# Interface replacements in a nanobody against a winged helix-turn-helix regulator

The target was a bacterial winged helix-turn-helix transcriptional regulator.

Target sequence: MPDVFQILADPTRRRIVDALRDGERSVSELVQVVDIGQPGVSRQLQILEDADFVVVRPEGRRRMYALRPDRFRELSEWVTGYRAIWESRLDRLAAELDRREKKRTRSKERRP

Starting nanobody, numbered sequentially along the chain: QLQLQESGPGLVKPSETLSLTCTVSGGSVNDYAYDWGWIRQPPGKGLEWIGDIFNREITSYNPSLENRVTISVDTSKNQFSLKLSSVTAADTAVYYCARDNPHDRRPLGSDVRGQGTLVTVSS

Folding the sequences together gives this model.
């Protein structure tokens, strides 16, 4: 499987993915939203489908594209691994601010 | 130049399977930008869309025919084919293969079409 980051590094592919966030789109709808020619959109959709970012479904004479969630789940897991760094720092800051407020409003007695 | 040429028997007996092949030259049947399809014109009637195939074997068929239609691709020969089972006299028509541009929404949406081949269903 191609790397999620390599696929999403392309701004045009990100615009296509963004356009599919709220539901299925036809090729002609995507061409209108992304503002590039139909061969360019078709090429990017081929790359996205081959990398499992989208699925295509026939609807009459149209091709309808929708996001596949699995590759975005992979990205979400990667981001979640970094979230702990920020959450830990925010927790320590919140605890320090709370400690300073209690000290201002009470005697200087402390607990162990 | 892209060209499409239909081939196959011109006479088919009732209840048998109509089988046609379209040979693509000057282009590739694997081009992701396009769908490949079949349309027909019965005598004295307008054009009727039969179905399309997308290069990953994704098919879309006219609901009135879908129980009897199979469209397939042979990449090694750069061809795609139509099979229509259980034919009757109502299936007598001129059959055309076509390249369809999914961006172009014309009612019978083909930017390139073959010359057509008459298939008669008769005992």

All structures and effects on binding were computed, and none was measured experimentally.

## F54N/R56G

The first variant replaced F54 and R56 in the binder's CDR2. Their contacts were unknown because the starting design, the first parent, could not be placed reliably on the target. Judged against that parent, F54N/R56G diminished predicted binding. The variant's placement was also uncertain, leaving no structural explanation.

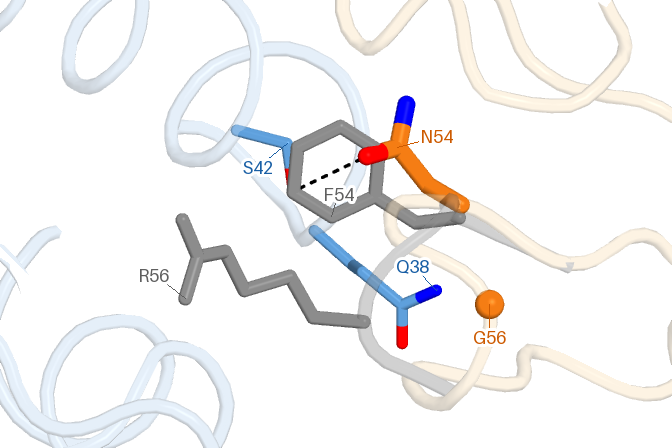
F54N/R56G near target Q38 and S42, with the parent laid onto the variant's pose, old side chains in gray, new ones in orange and target residues in blue. Each close-up shows one of several predicted models, with close polar atoms joined by dashes; the discussion ignores those that don't recur across predictions.

## A33S/G109A

A33S added a hydroxyl in CDR1 and G109A a methyl in CDR3, at positions with no established partners. Interaction with the target was predicted to be disfavored. No dependable binding mode emerged, and the two effects could not be separated.

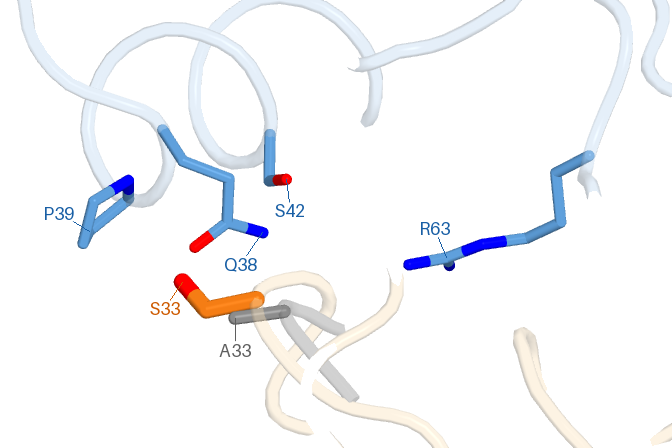
A33S with target Q38, P39, S42 and R63.

## Y32Q

Binder Y32, a CDR1 residue whose contacts were likewise undefined, became glutamine. The variant showed reduced binding in the calculations. Its position on the target was too uncertain to reveal why.

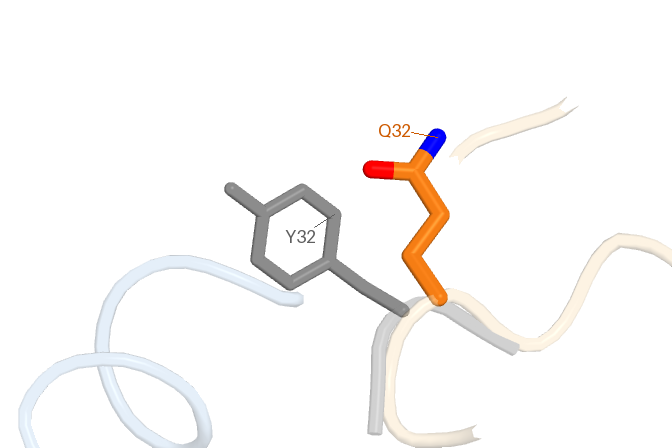
Y32Q, with the parent laid onto the variant's pose and no target residue near enough to draw.

## A33F/D100S

This pair enlarged binder A33 and removed the charge of D100 in CDR3, neither of which had assignable contacts. Its computed effect on binding was unfavorable. Again there was no trustworthy complex to interpret, and the starting design remained the parent.

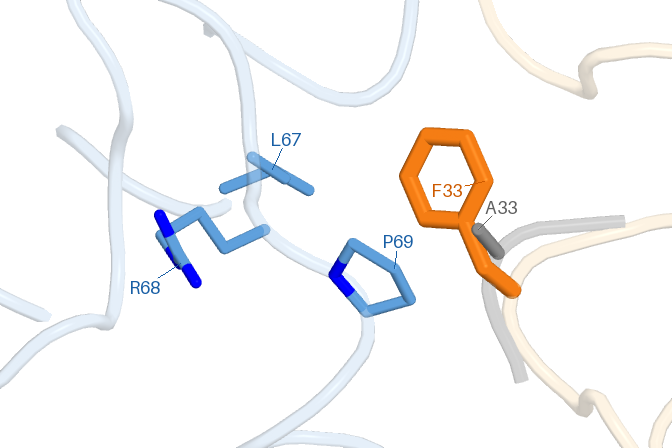
A33F near target L67, R68 and P69, with the parent laid onto the variant's pose.

## H103A/R106E

Two CDR3 residues without known partners were replaced, H103 by alanine and R106 by glutamate. With both installed, the nanobody was predicted to be a far superior binder.

A defined complex now appeared, in which binder A103 rested against target V27 and Q38, both in helices, and binder E106 grazed target loop residue R61. Alanine may have fitted where histidine was too bulky, while the charge reversal may have eased repulsion from target R61, R62 and R63. Neither replacement was tested alone, and both were carried forward in the new parent.

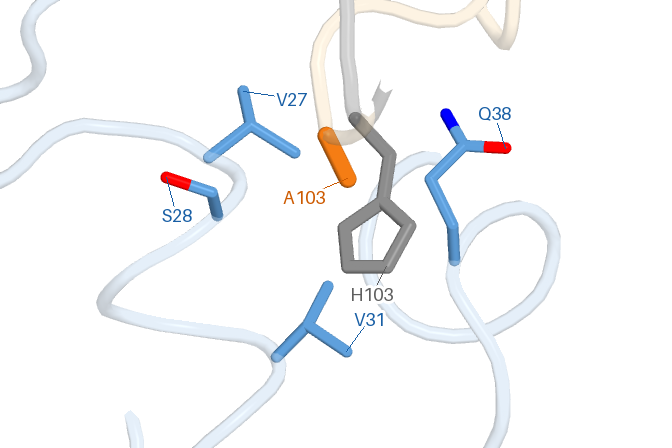
H103A with target V27, S28, V31 and Q38.

## Y32W/N101L

Binder Y32 became tryptophan and N101 became leucine. In the parent, Y32 lay against target S42, L45, Q46 and Y65, hydrogen-bonded to E49 and Y65, and made a backbone hydrogen bond to R63. Binder N101 touched target Q38. Relative to the parent, the pair greatly diminished predicted binding.

The variant could no longer be positioned with confidence. Tryptophan is larger than tyrosine and lacks its hydroxyl, so it may have suited neither the space nor the polar partners, although N101L could also have contributed.

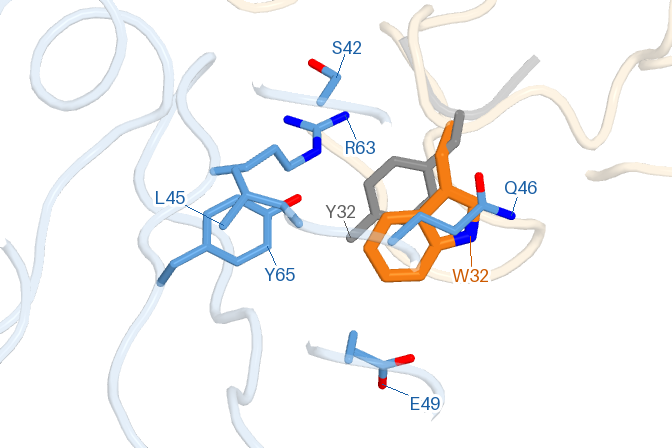
Y32W with target S42, L45, Q46, E49, R63 and Y65.

## A33L/D35N

These CDR1 replacements enlarged A33 and neutralized D35. Binder A33 had touched target P39 and made a backbone hydrogen bond to Q38, while binder D35 had formed a salt bridge with target R63. In this variant, the modelled interaction was strongly disfavored.

No reliable arrangement remained. Crowding by leucine against the target helix, loss of the charge pair, or both could have been responsible.

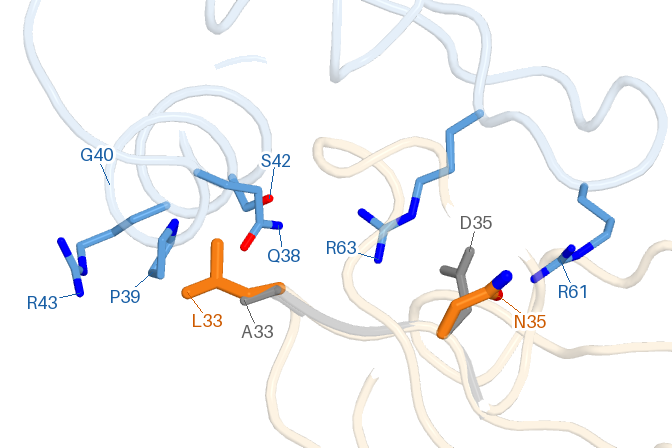
A33L/D35N laid onto the parent's pose, near target Q38, P39, R61 and R63.

## L108D

Binder L108 in CDR3, which only brushed target R61, became aspartate. The variant showed improved predicted binding and became the parent.

D108 made equally marginal contact with R61, so direct contacts did not explain the gain. A negative charge near the target's arginines may have supplied longer-range attraction.

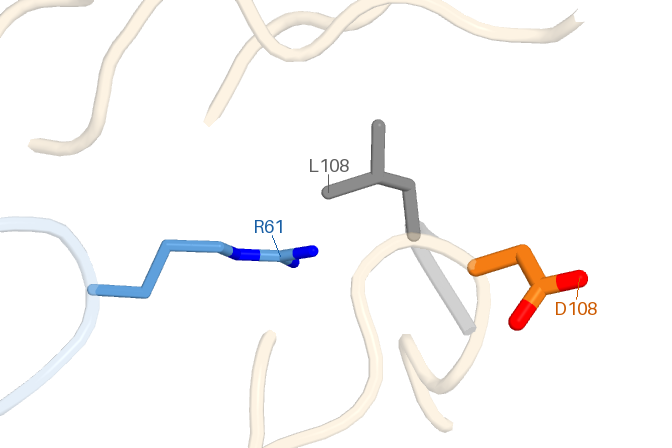
L108D with target R61.

## F54E

Glutamate replaced binder F54, whose ring had lain against target strand residues V56 and R63. The computed effect on binding was highly unfavorable.

The variant had no well-defined place on the target. An acid might seem a good partner for arginine, but this position probably needed a nonpolar surface to cover the valine and the hydrocarbon portion of R63.

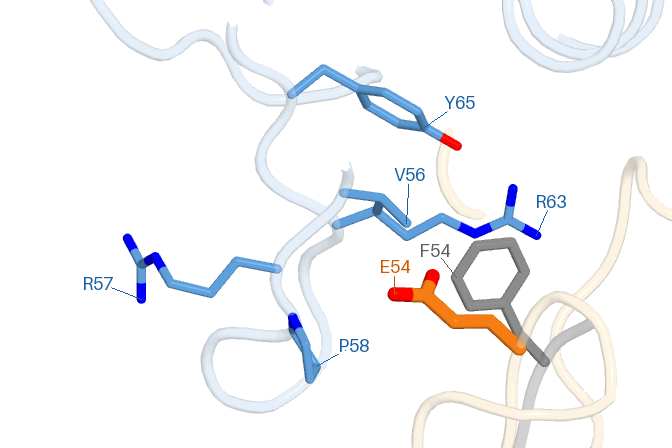
F54E laid onto the parent's pose, near target V56, P58, R63 and Y65.

## Y32N

Binder Y32 was shortened to asparagine. In this parent the tyrosine contacted target S42, L45, Q46, E49 and Y65, hydrogen-bonding to the last two. With Y32N installed, the nanobody was expected to be a far inferior binder.

N32 kept the backbone hydrogen bond to target R63 but otherwise reached only Q46, through packing and a hydrogen bond. Elsewhere, binder D31 gained a salt bridge with target R43, and binder P102 lost contact with target V27. The short amide apparently could not span the surface that tyrosine had covered.

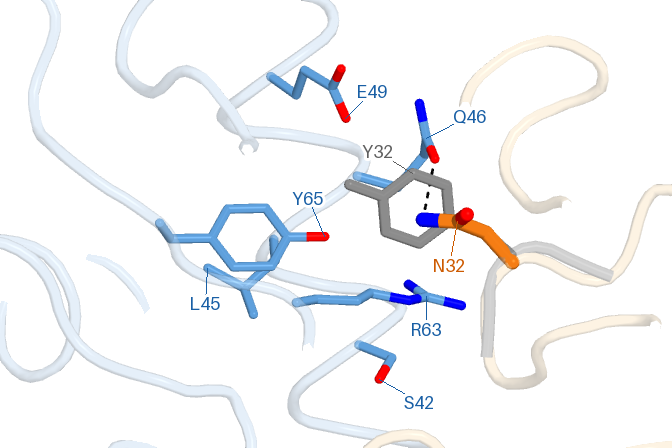
Y32N with target S42, L45, Q46, E49, R63 and Y65.

## D100A/R105E

This variant removed one CDR3 charge and reversed another. Binder D100 had formed a salt bridge with target R61, whereas binder R105 had lain against the like-charged target R62. Judged against the parent, the pair improved predicted binding, and it was carried forward.

A100 scarcely reached R61, and E105 kept the contact with R62. Binder G109 gained a backbone hydrogen bond to target R61, while binder Y32 lost its packing against target Y65. Relief of repulsion at position 105 plausibly outweighed the lost salt bridge, but neither replacement was isolated.

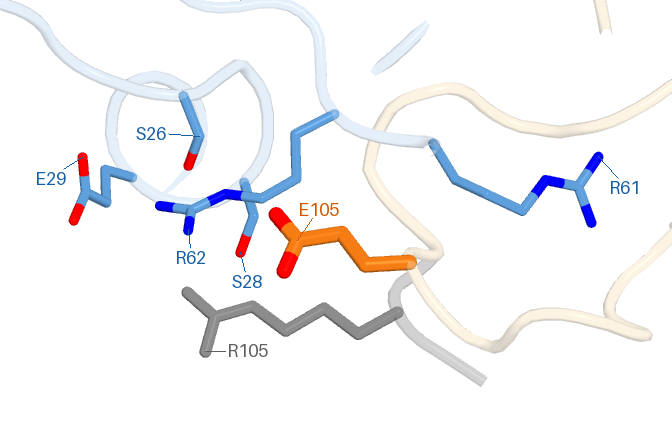
R105E with target S26, S28, E29, R61 and R62.

## P102A/E106D

Binder P102, which sat against target V27, Q38 and R63, became alanine. Binder E106, which made a backbone hydrogen bond to target R61, became aspartate. Interaction with the target was predicted to be disfavored.

D106 kept the backbone bond, and A102 still touched V27 and R63 but not Q38. Binder A103 also lost target Q38, and binder A33 lost target P39. New contacts from binder Y32, D52 and N101 to target Y65, R61 and Q38, respectively, evidently did not compensate. Proline may have held CDR3 in a useful shape, though an effect of the shorter acid could not be excluded.

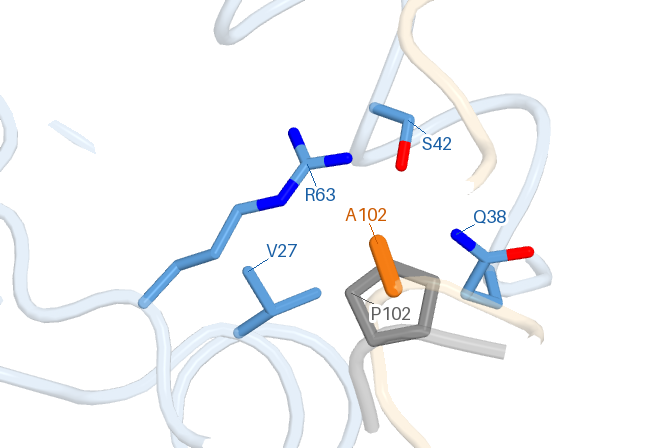
P102A with target V27, Q38, S42 and R63.

## Y32R/A33P

Arginine and proline replaced binder Y32 and A33. The tyrosine had covered target S42, L45 and Q46 and bonded to E49, Y65 and R63, while the alanine had engaged target Q38 and P39. The variant showed sharply reduced binding in the model.

R32 formed salt bridges with target E49 and D50, along with packing and a backbone hydrogen bond to Q46. P33 made only glancing contacts, and binder S60 newly touched target P58. The backbone bonds from positions 32 and 33 to target R63 and Q38 were gone, and proline has no amide hydrogen to donate. The new charge pairs apparently could not replace the original fit of CDR1.

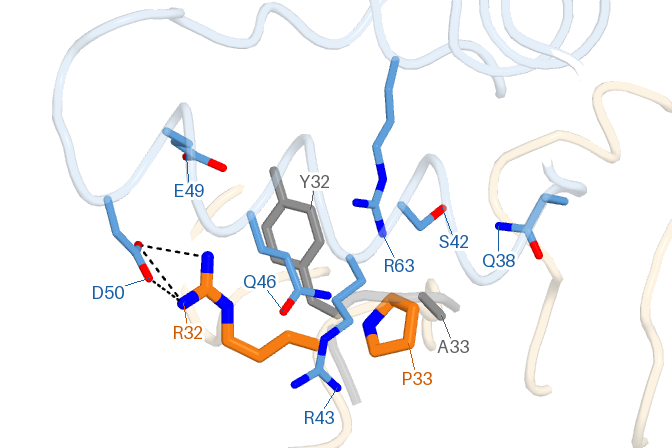
Y32R/A33P with target Q38, S42, Q46, E49, D50 and R63.

## D35Y/P102D

Tyrosine replaced binder D35, the salt-bridge partner of target R63, and aspartate replaced binder P102, which touched target V27, Q38 and R63. The predicted effect was very unfavorable.

The complex became too uncertain to assign contacts. Removing the charge pair and placing an acid beside a nonpolar valine were both plausible causes.

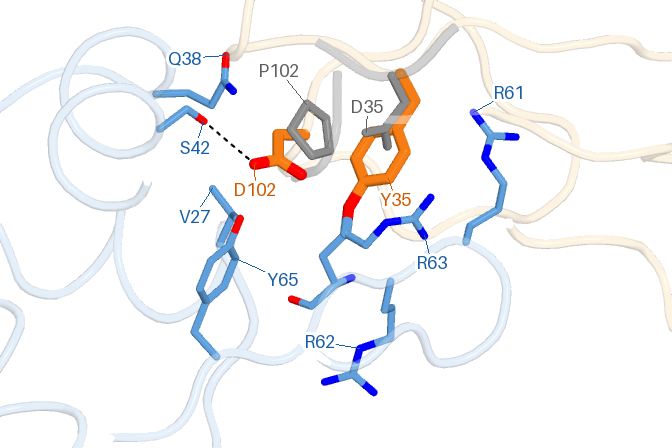
D35Y/P102D with target V27, Q38, R61, R62 and R63.

## Y32R/E105Y

Y32R was next combined with tyrosine in place of binder E105, which rested against target R62. Binder Y32 had linked the target helix bearing S42 to E49 with strand residues R63 and Y65. With both replacements installed, the nanobody was predicted to be a much poorer binder.

R32 touched target Q46 and paired with D50. Y105 hydrogen-bonded to target S26 and contacted S28, R61 and R62, and binder A33 gained contact with target R43. However, binder Y34 and G109 lost their backbone hydrogen bonds to target R63 and R61. Loss of Y32 was a likely cause, given the other results at that position, but the share due to E105Y was unresolved.

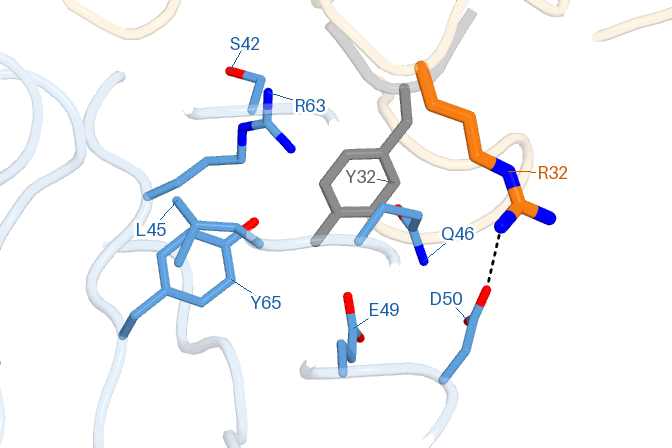
Y32R with target S42, L45, Q46, E49, D50, R63 and Y65.

## D35W

Tryptophan alone replaced binder D35, which had paired with target R63. Compared with the parent, D35W diminished computed binding.

W35 lay against target R61 and R63 and hydrogen-bonded to the R61 backbone, and binder Y32 regained packing against target Y65. The salt bridge disappeared, as did the backbone bond from binder Y34 to target R63 and the contact of binder A103 with target V27. The added surface probably did not repay the lost charge and the disturbance to neighboring contacts.

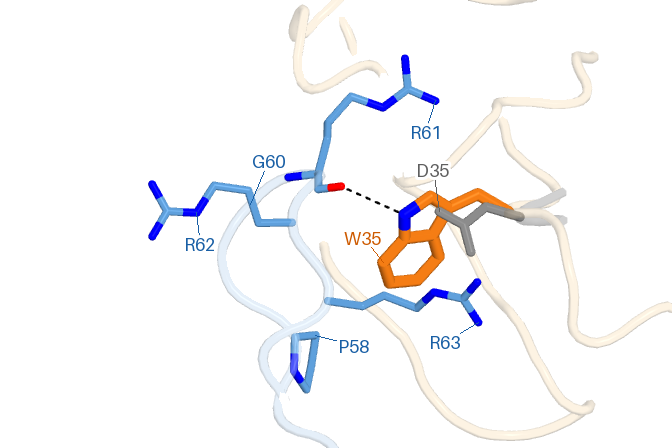
D35W with target P58, G60, R61, R62 and R63.

## A33N

Asparagine replaced binder A33, which touched target P39 and made a backbone hydrogen bond to Q38. Under this variant, interaction was predicted to be disfavored.

N33 retained both contacts, so they did not account for the decline. A larger polar group may have paid a cost in crowding or desolvation without gaining a partner.

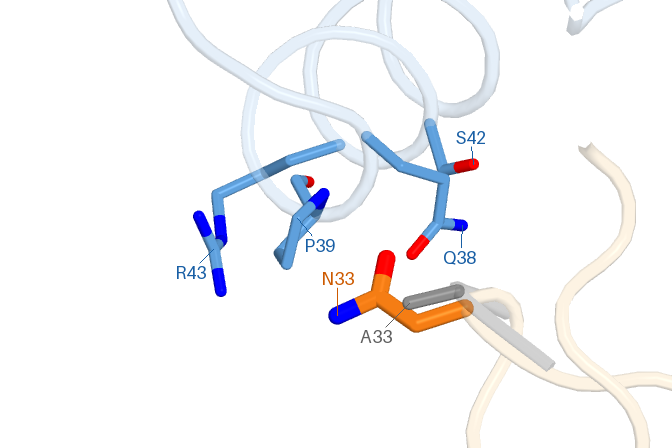
A33N with target Q38, P39, S42 and R43.

## D100A/H103A/R105E/R106E/L108D

The best design of the series carried these five CDR3 replacements. Its predicted binding was far better than that of the start, although confidence in the modelled interface was only moderate.

Final sequence: QLQLQESGPGLVKPSETLSLTCTVSGGSVNDYAYDWGWIRQPPGKGLEWIGDIFNREITSYNPSLENRVTISVDTSKNQFSLKLSSVTAADTAVYYCARANPADEEPDGSDVRGQGTLVTVSS

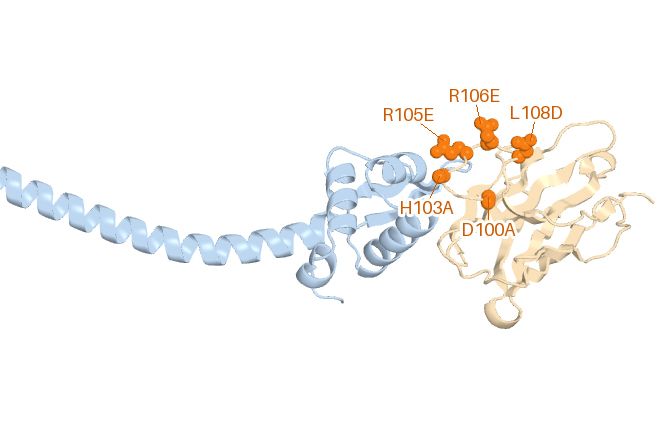
The final complex, with the target in pale blue, the binder in pale orange and the D100A/H103A/R105E/R106E/L108D side chains as orange spheres.

In CDR1, the predictions favored tyrosine at 32, with its ring against the target helix and hydrogen bonds to target E49 and Y65. They also favored a small alanine at 33 beside target P39, and aspartate at 35 to pair with target R63. In CDR2, aromatic F54 suited target V56 and R63. Binder W49, D52, I58 and S60 added contacts along target P58 to R61, but were never varied.

In CDR3, the predictions favored compact nonpolar residues, P102 and A103, against target V27 and Q38. Acidic residues at 105, 106 and 108 suited the region around target R61 and R62, where binder E106, P107 and G109 made backbone hydrogen bonds to R61. Most of these CDR3 preferences rested on paired replacements.

The models argued against positive charge facing the target's arginines, larger side chains at binder positions 33 and 35, and any of the tested substitutes for binder Y32. Negative charge appeared useful near the target's basic loop, but not where it displaced nonpolar packing, as at binder F54.